Designing a nanobody against prefoldin subunit 1

The target is prefoldin subunit 1 from Diptera: MAQMDMELKKAFTEMQINKLETTKKINMIDMKCDMVKTGKQKYTLTEKSTSNLTDDTRVYMSVGRMFLLTDLDNMRSELKSKQDKCDKAIELLEKKKEFLQKSLKDQEDGLRELVQQRKEADVPAK

The starting binder is a nanobody: QVQLQESGGGLVQPGSSLRLSCAASGFVFSIYYMAWVRQAPGKGPEWVSSINGNGKETWYATSVKGRFSISRDNPSKTLYLQMNSLRPEDSAVYYCARVMTMPYFDSISYRGQGTQVTVSS

Folding the sequences together gives this model.
Amino acid sequence: MAQMDMELKKAFTEMQINKLETTKKINMIDMKCDMVKTGKQKYTLTEKSTSNLTDDTRVYMSVGRMFLLTDLDNMRSELKSKQDKCDKAIELLEKKKEFLQKSLKDQEDGLRELVQQRKEADVPAK
Amino acid sequence: QVQLQESGGGLVQPGSSLRLSCAASGFVFSIYYMAWVRQAPGKGPEWVSSINGNGKETWYATSVKGRFSISRDNPSKTLYLQMNSLRPEDSAVYYCARVMTMPYFDSISYRGQGTQVTVSS
């Protein structure tokens, strides 16, 4: 009885600290996700802008402080690869966010259930 | 005081099975996610498997999925890892760990002393 009350109190304290830290992680994930979505939009618009060019069009790509000559097929392939990488990164970020949210809810529900069970088992003495 | 004590390790041949146990005390076992983490000599810790508080949801590293099974018995405050089709690369010290909200290694609050599993041909 007394040891269970101490353990439950410690669990509430640890959960409250963890909730603050986890909410911070979720906010950072949302910010990272928005940044990746913005970056993907740039690649998509660039790819769409080349749709009317002929295959013989000379294209220069920025590489650091230089421009390199390349062809449209290579540029489109690179843009598609970058878009796919963005999609994968977004998917992973959203899955991590869902795990964090679910884990907090599971712990809150577990603690709520244990408190309810204790109330039902206690004999009012005071 | 949180205490975790692993047992059930040993020396076995490839293809064999082992069942690890972890006895827990000093905390409300049923509300915490639990995990198994392993560490081979000279390497960093590797997350193996996690289970939520009520035991209904489980997660596995790709390297062990389909071969290992995590379970828990909340009344006896015991966590289990059933390891089937063991391979030499599974050789490591296996740790039982209490985690807060993530099924992953990075939120471990406590772990035990570990139990050695050696798989050699």

The site lies on the target's helices. In the binder's CDR1 loop, V28 and I31 rest against target E7, G110, L111 and L114, while Y32 and Y33 hydrogen bond to target E14 and D106, respectively. In CDR2, E57 pairs with target K102 and W59 leans on target F99. In CDR3, R98 forms a salt bridge with target E14, and the stretch from M100 to Y104 reaches target residues including N18, K96 and F99. Numbering runs sequentially along each chain and follows no antibody scheme.

All structures and binding changes here are computed predictions, with nothing measured. Each mutant is built from and compared with the reference, meaning the best design so far.

1. What's the call on Y32L: keep, cut, or indifferent? Keep; predicted binding improves. The tyrosine's hydrogen bond to target E14 gives way to a leucine resting on target Q107. The binder shifts, and its Y33 gains contact with target F99 and Q107, including a backbone hydrogen bond to the latter, while its Y104 leaves F99. The smaller side chain may let CDR1 settle more snugly. This mutant becomes the reference.

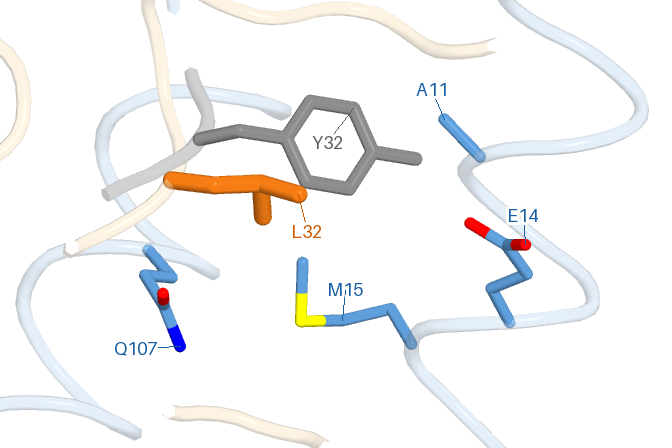
Y32L near target A11, E14, M15 and Q107, with the old side chain in gray, the new one in orange and target residues in blue. The close-ups each come from a single predicted structure, whose polar contacts are dashed; the discussion ignores those that don't recur across predictions.

2. Is the effect of F105D on affinity enhancing, neutral, or detrimental? Strongly detrimental, by prediction. Binder F105 has no stable contact with the target, whereas the aspartate forms a salt bridge with target K25. Binder Y33 loses its backbone bond to target Q107. The phenyl ring may support the shape of CDR3, a role that a new charge pair would not replace.

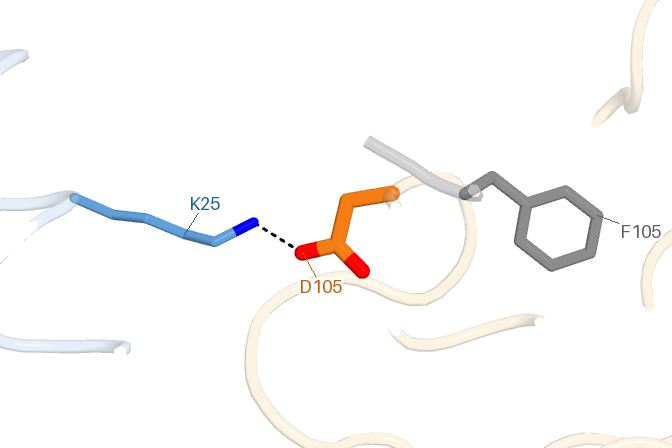
F105D beside target K25.

3. If I introduce E57W, does binding go down? Yes, it is predicted to drop. Tryptophan lies against target K102 and D106, removing a negative charge close to D106 but sacrificing the salt bridge with K102. The binder shifts and picks up contacts elsewhere, but L32 and Y33 lose some of theirs at target Q107 and F99. The bulky ring seems a poor trade for the charge pair.

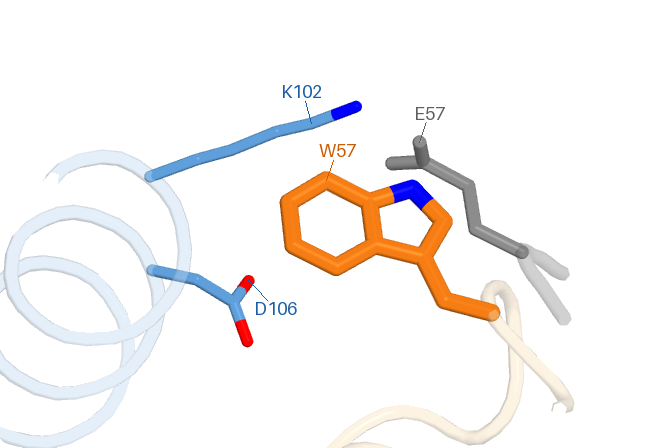
E57W with target K102 and D106.

4. What happens to binding when the binder carries Y104V? Predicted binding deteriorates sharply. Neither side chain holds a steady contact with the target, so direct contacts don't explain the drop. Binder V99 comes away from target F99, and binder Y33 loses its backbone bond to target Q107. Perhaps a small, branched valine supports the loop less well than a ring does.

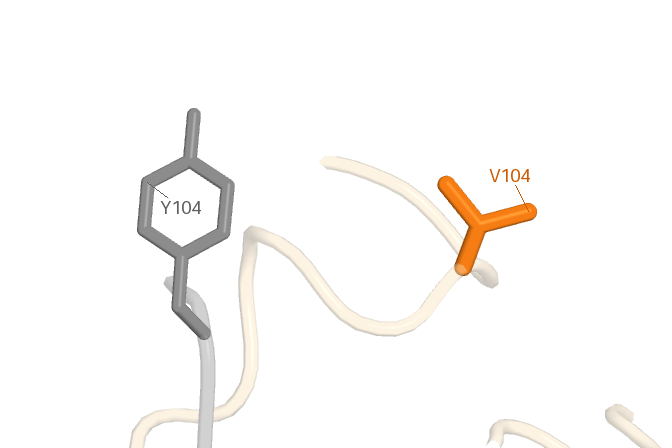
Y104V, with the old binder laid onto the new pose and no target residue near enough to draw.

5. Keep, cut, or indifferent on Y33W+Y104F? Cut; modelled binding worsens. Tryptophan preserves the hydrogen bond to target D106 and still touches target F99 and S103, but it gains target K102 while letting go of Q107. Binder F104, like the tyrosine before it, finds no lasting partner. The altered fit at position 33 is a plausible cause, though the two changes cannot be separated here.

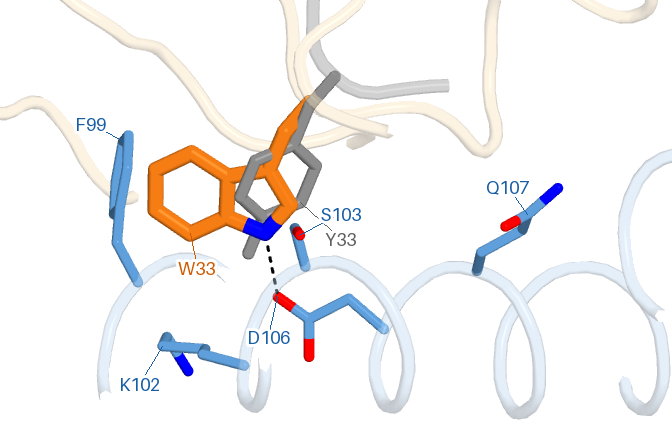
Y33W among target F99, K102, S103, D106 and Q107.

6. How would you classify I31V: enhancing, neutral, or detrimental? Neutral; predicted affinity is about the same. Valine covers the same patch of target G110, L111 and L114 as isoleucine, and also touches target Q107. Either branched hydrophobic side chain appears to suit this nonpolar surface. The reference keeps I31.

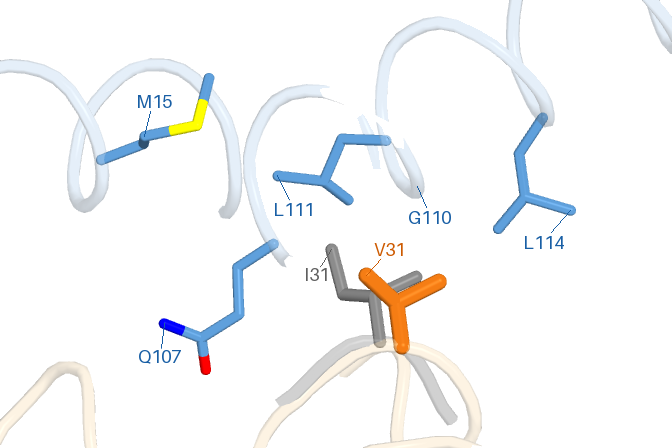
I31V with target M15, Q107, G110, L111 and L114.

7. So if I introduce M100K+P103D, does binding go down? Yes, computed binding drops. Methionine's packing against target E14 and N18 is replaced by a backbone hydrogen bond to N18. The aspartate keeps proline's contact with target K25 and adds a salt bridge to target K96. The pose shifts, and the binder's own D106 pairs with target K25, while its Y33 leaves target Q107. The new salt bridges may be too exposed to water to repay the rearrangement.

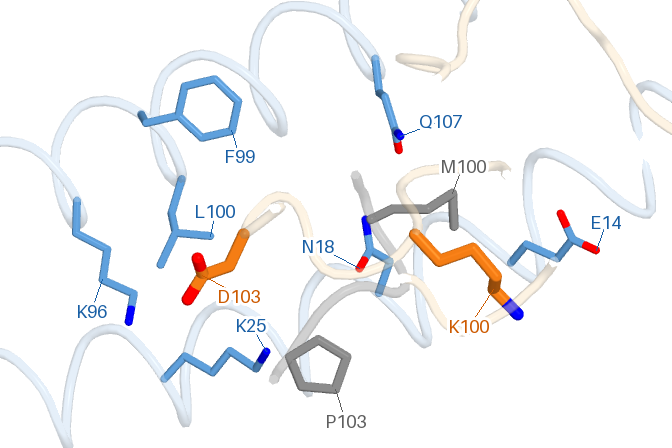
M100K+P103D with target residues including E14, N18, K25 and K96.

8. What becomes of binding when the binder carries S50R+R98T? It is predicted to deteriorate badly. In the reference, binder S50 just grazes target F99, and binder R98 makes the salt bridge to target E14. The mutant cannot be placed reliably, so its contacts are unknown. Losing the bridge, crowding a long arginine in beside target F99, or both could be responsible.

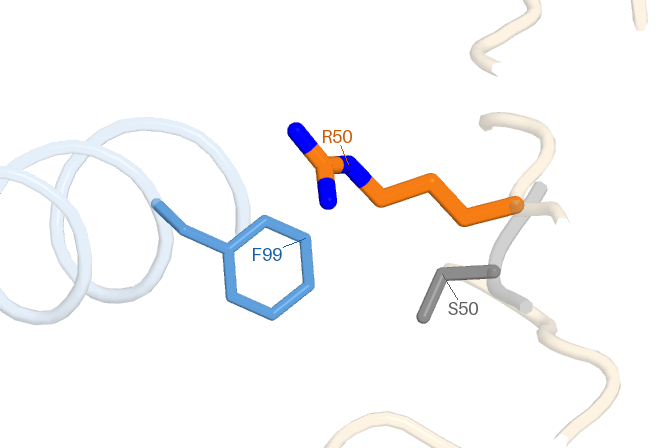
S50R next to target F99.

9. What's your call on S30M+I31H: keep, cut, or indifferent? Cut; predicted binding is far worse. Binder S30 only brushes target L114, while binder I31 sits on the G110, L111 and L114 patch. No trustworthy pose emerges for the mutant. A polar histidine probably suits that greasy patch less well than isoleucine or valine, but the methionine may contribute too.

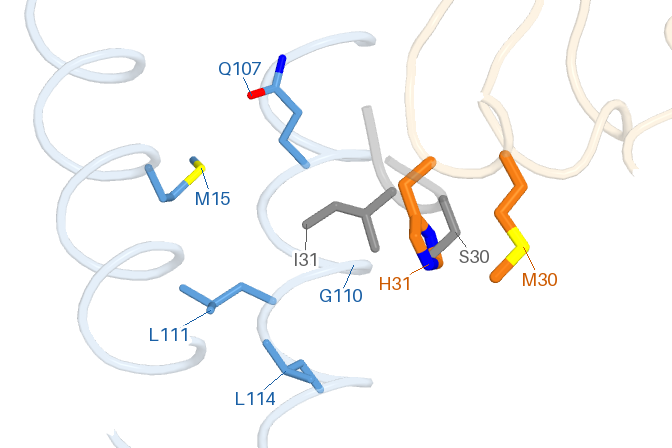
S30M+I31H near target M15, Q107, G110, L111 and L114.

10. Is F27N+Y33H enhancing, neutral, or detrimental for affinity? Detrimental, by a wide predicted margin. The mutant's position on the target is uncertain. Histidine is shorter than tyrosine and may fail to span target F99, S103, D106 and Q107 as Y33 does. Binder F27 has no regular target contact, but its ring could help hold CDR1 in shape, so either change might be costly.

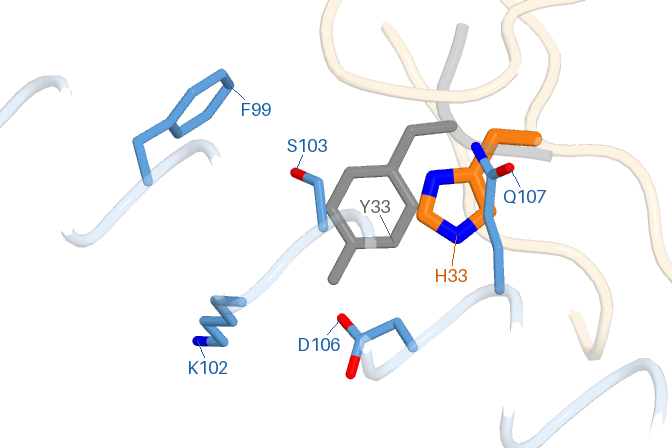
Y33H with target F99, K102, S103, D106 and Q107.

11. Does binding go down if I introduce M100I+Y104W? Yes, it is expected to drop steeply. Binder M100 lies along target E14 and N18 in the reference, and binder Y104 has no settled contact. With no dependable structure for the mutant, the cause stays open. Isoleucine branches near the backbone and tryptophan adds bulk, and either could distort CDR3.

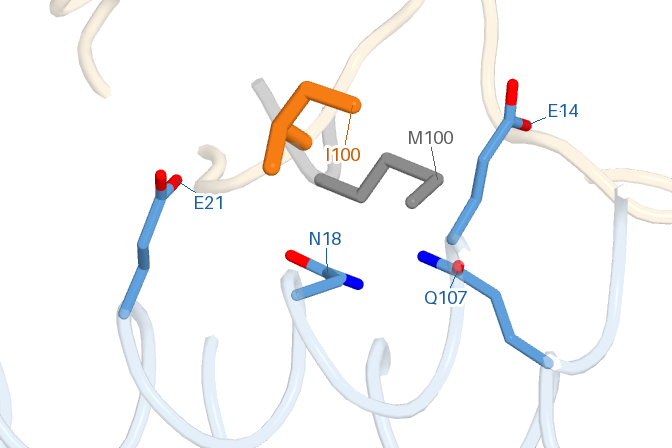
M100I near target E14, N18, E21 and Q107.

12. What happens to binding with M102D in the binder? It deteriorates in the prediction. The methionine has no consistent target contact in the current reference, and the aspartate only skims target K25. Meanwhile binder Y33 loses both its packing and its backbone bond at target Q107. A charge without a firm partner may unsettle the loop while offering little in return.

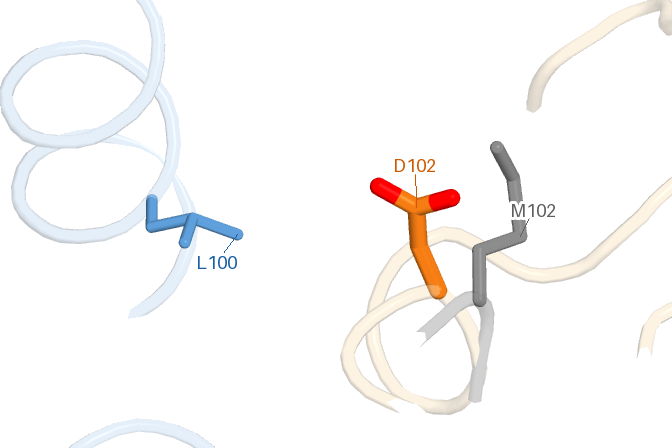
M102D beside target L100.

13. Y33I: keep, cut, or indifferent? Cut; modelled binding worsens dramatically. The tyrosine lies across target F99, S103, D106 and Q107 and hydrogen bonds to D106, whereas the isoleucine mutant has no convincing pose. This single change isolates position 33. Hydrophobicity alone seems insufficient there, since isoleucine lacks both the flat ring and the polar tip.

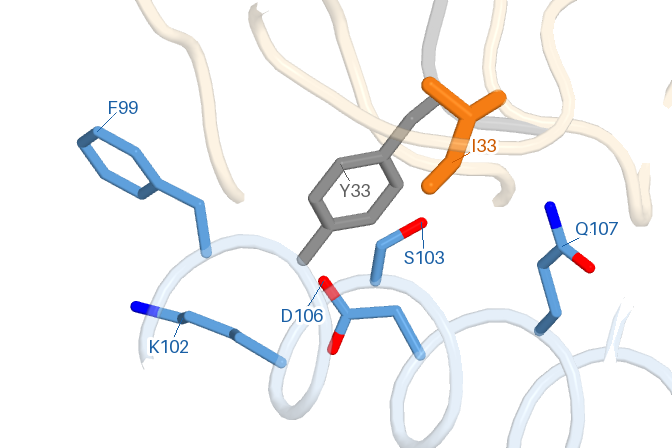
Y33I among target F99, K102, S103, D106 and Q107.

14. How does G53N rate for affinity: enhancing, neutral, or detrimental? Enhancing, by prediction. Glycine makes no steady contact, but asparagine reaches from CDR2 to hydrogen bond with the backbone of target D106, plausibly adding an anchor. Binder Y33 gains a hydrogen bond to target K102 and gives up target Q107, so losing that Q107 contact need not be harmful in itself. The reference now carries Y32L+G53N.

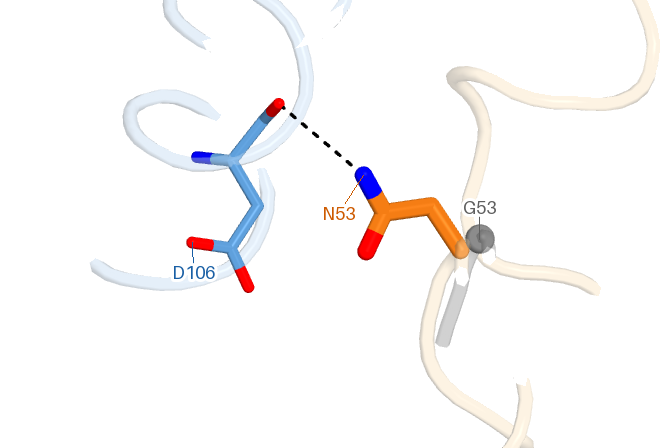
G53N next to target D106.

15. If I bring in Y33V+V99N, does binding go down? Yes, predicted binding falls a long way. Valine at 33 retains only the contact with target S103, losing target F99 and the hydrogen bonds to target K102 and D106. Binder V99 also rests on target F99, a contact the asparagine does not keep, and the pose shifts. Both changes strip cover from the same aromatic ring, which may explain much of the loss.

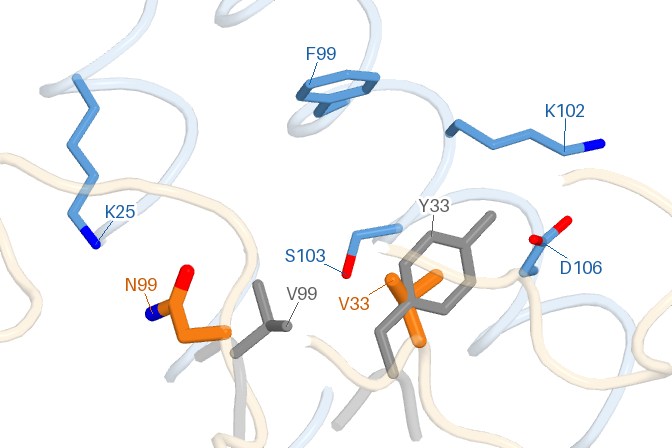
Y33V+V99N with target K25, F99, K102, S103 and D106.

16. What happens to binding when the binder carries M100D+Y104F? It is predicted to improve. Phenylalanine nestles against target K25, I29 and K96, where the tyrosine had no stable contact; I29 and the lysines' hydrocarbon stems offer a plausible home for a nonpolar ring. The aspartate keeps contact with target N18, though it sits near the like charge of target E14. Binder G26 and M102 gain backbone hydrogen bonds to target K10 and K25, respectively. F104 makes no such contacts in mutant 5, so its fit seems to depend on context, and neither change earns sole credit. Both join the reference.

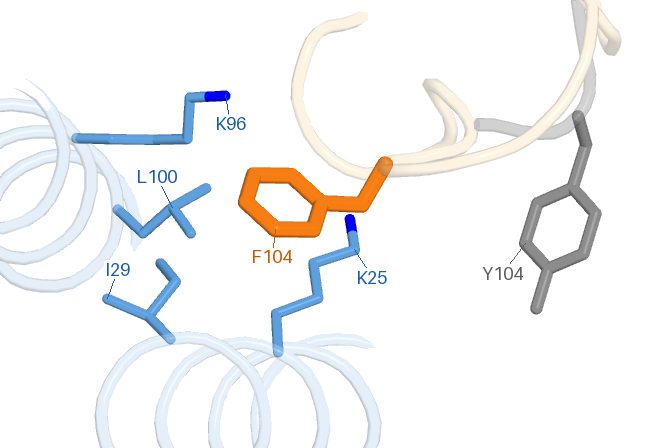
Y104F with target K25, I29, K96 and L100, the old binder laid onto the new pose.

17. What's the call on N52D: keep, cut, or indifferent? Indifferent; computed binding is essentially flat. The asparagine lightly touches target K102, while the aspartate puts a negative charge near target D106, and binder N53 loses its bond to that residue's backbone. Both effects look unfavorable, so the contacts don't account for the level result. The reference keeps N52.

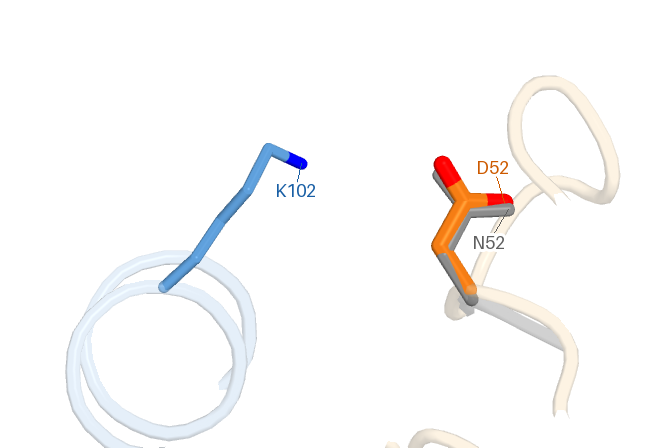
N52D beside target K102.

The best design overall is mutant 16, which carries Y32L+G53N+M100D+Y104F. It is predicted to bind far better than the start, and its interface is modelled with confidence.

Its sequence is: QVQLQESGGGLVQPGSSLRLSCAASGFVFSILYMAWVRQAPGKGPEWVSSINNNGKETWYATSVKGRFSISRDNPSKTLYLQMNSLRPEDSAVYYCARVDTMPFFDSISYRGQGTQVTVSS

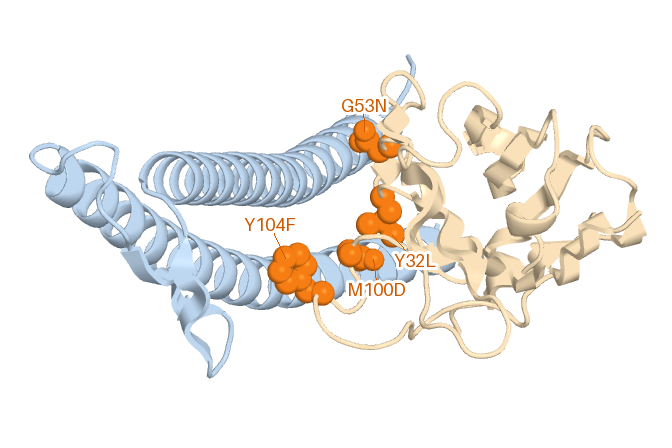
The final complex, with the target in pale blue, the binder in pale orange and the side chains that differ from the start as orange spheres.

So what does this target want from a binder? At the center, the predictions favor tyrosine at binder position 33, with its ring across target F99, S103 and D106 and hydrogen bonds to target K102 and D106. Every mutant that replaces it fares worse. Binder S50, W59 and V99 complete the cover around target F99. In CDR1, the predictions favor aliphatic side chains: isoleucine or valine at 31 for the patch around target L111, and leucine at 32 against target Q107.

Around that core, the favored designs keep binder E57 paired with target K102 and binder R98 with target E14, and add an asparagine at 53 to reach the target's backbone. In CDR3, aspartate at 100 and phenylalanine at 104 are favored as a pair, with the ring against target K25, I29 and K96.

The predictions argue against aliphatic replacements at binder position 33, tryptophan at 57, valine at 104 and aspartate at 102 or 105. They also suggest caution with aromatic loop residues that appear idle, since replacing one can be costly even when the new side chain gains a salt bridge.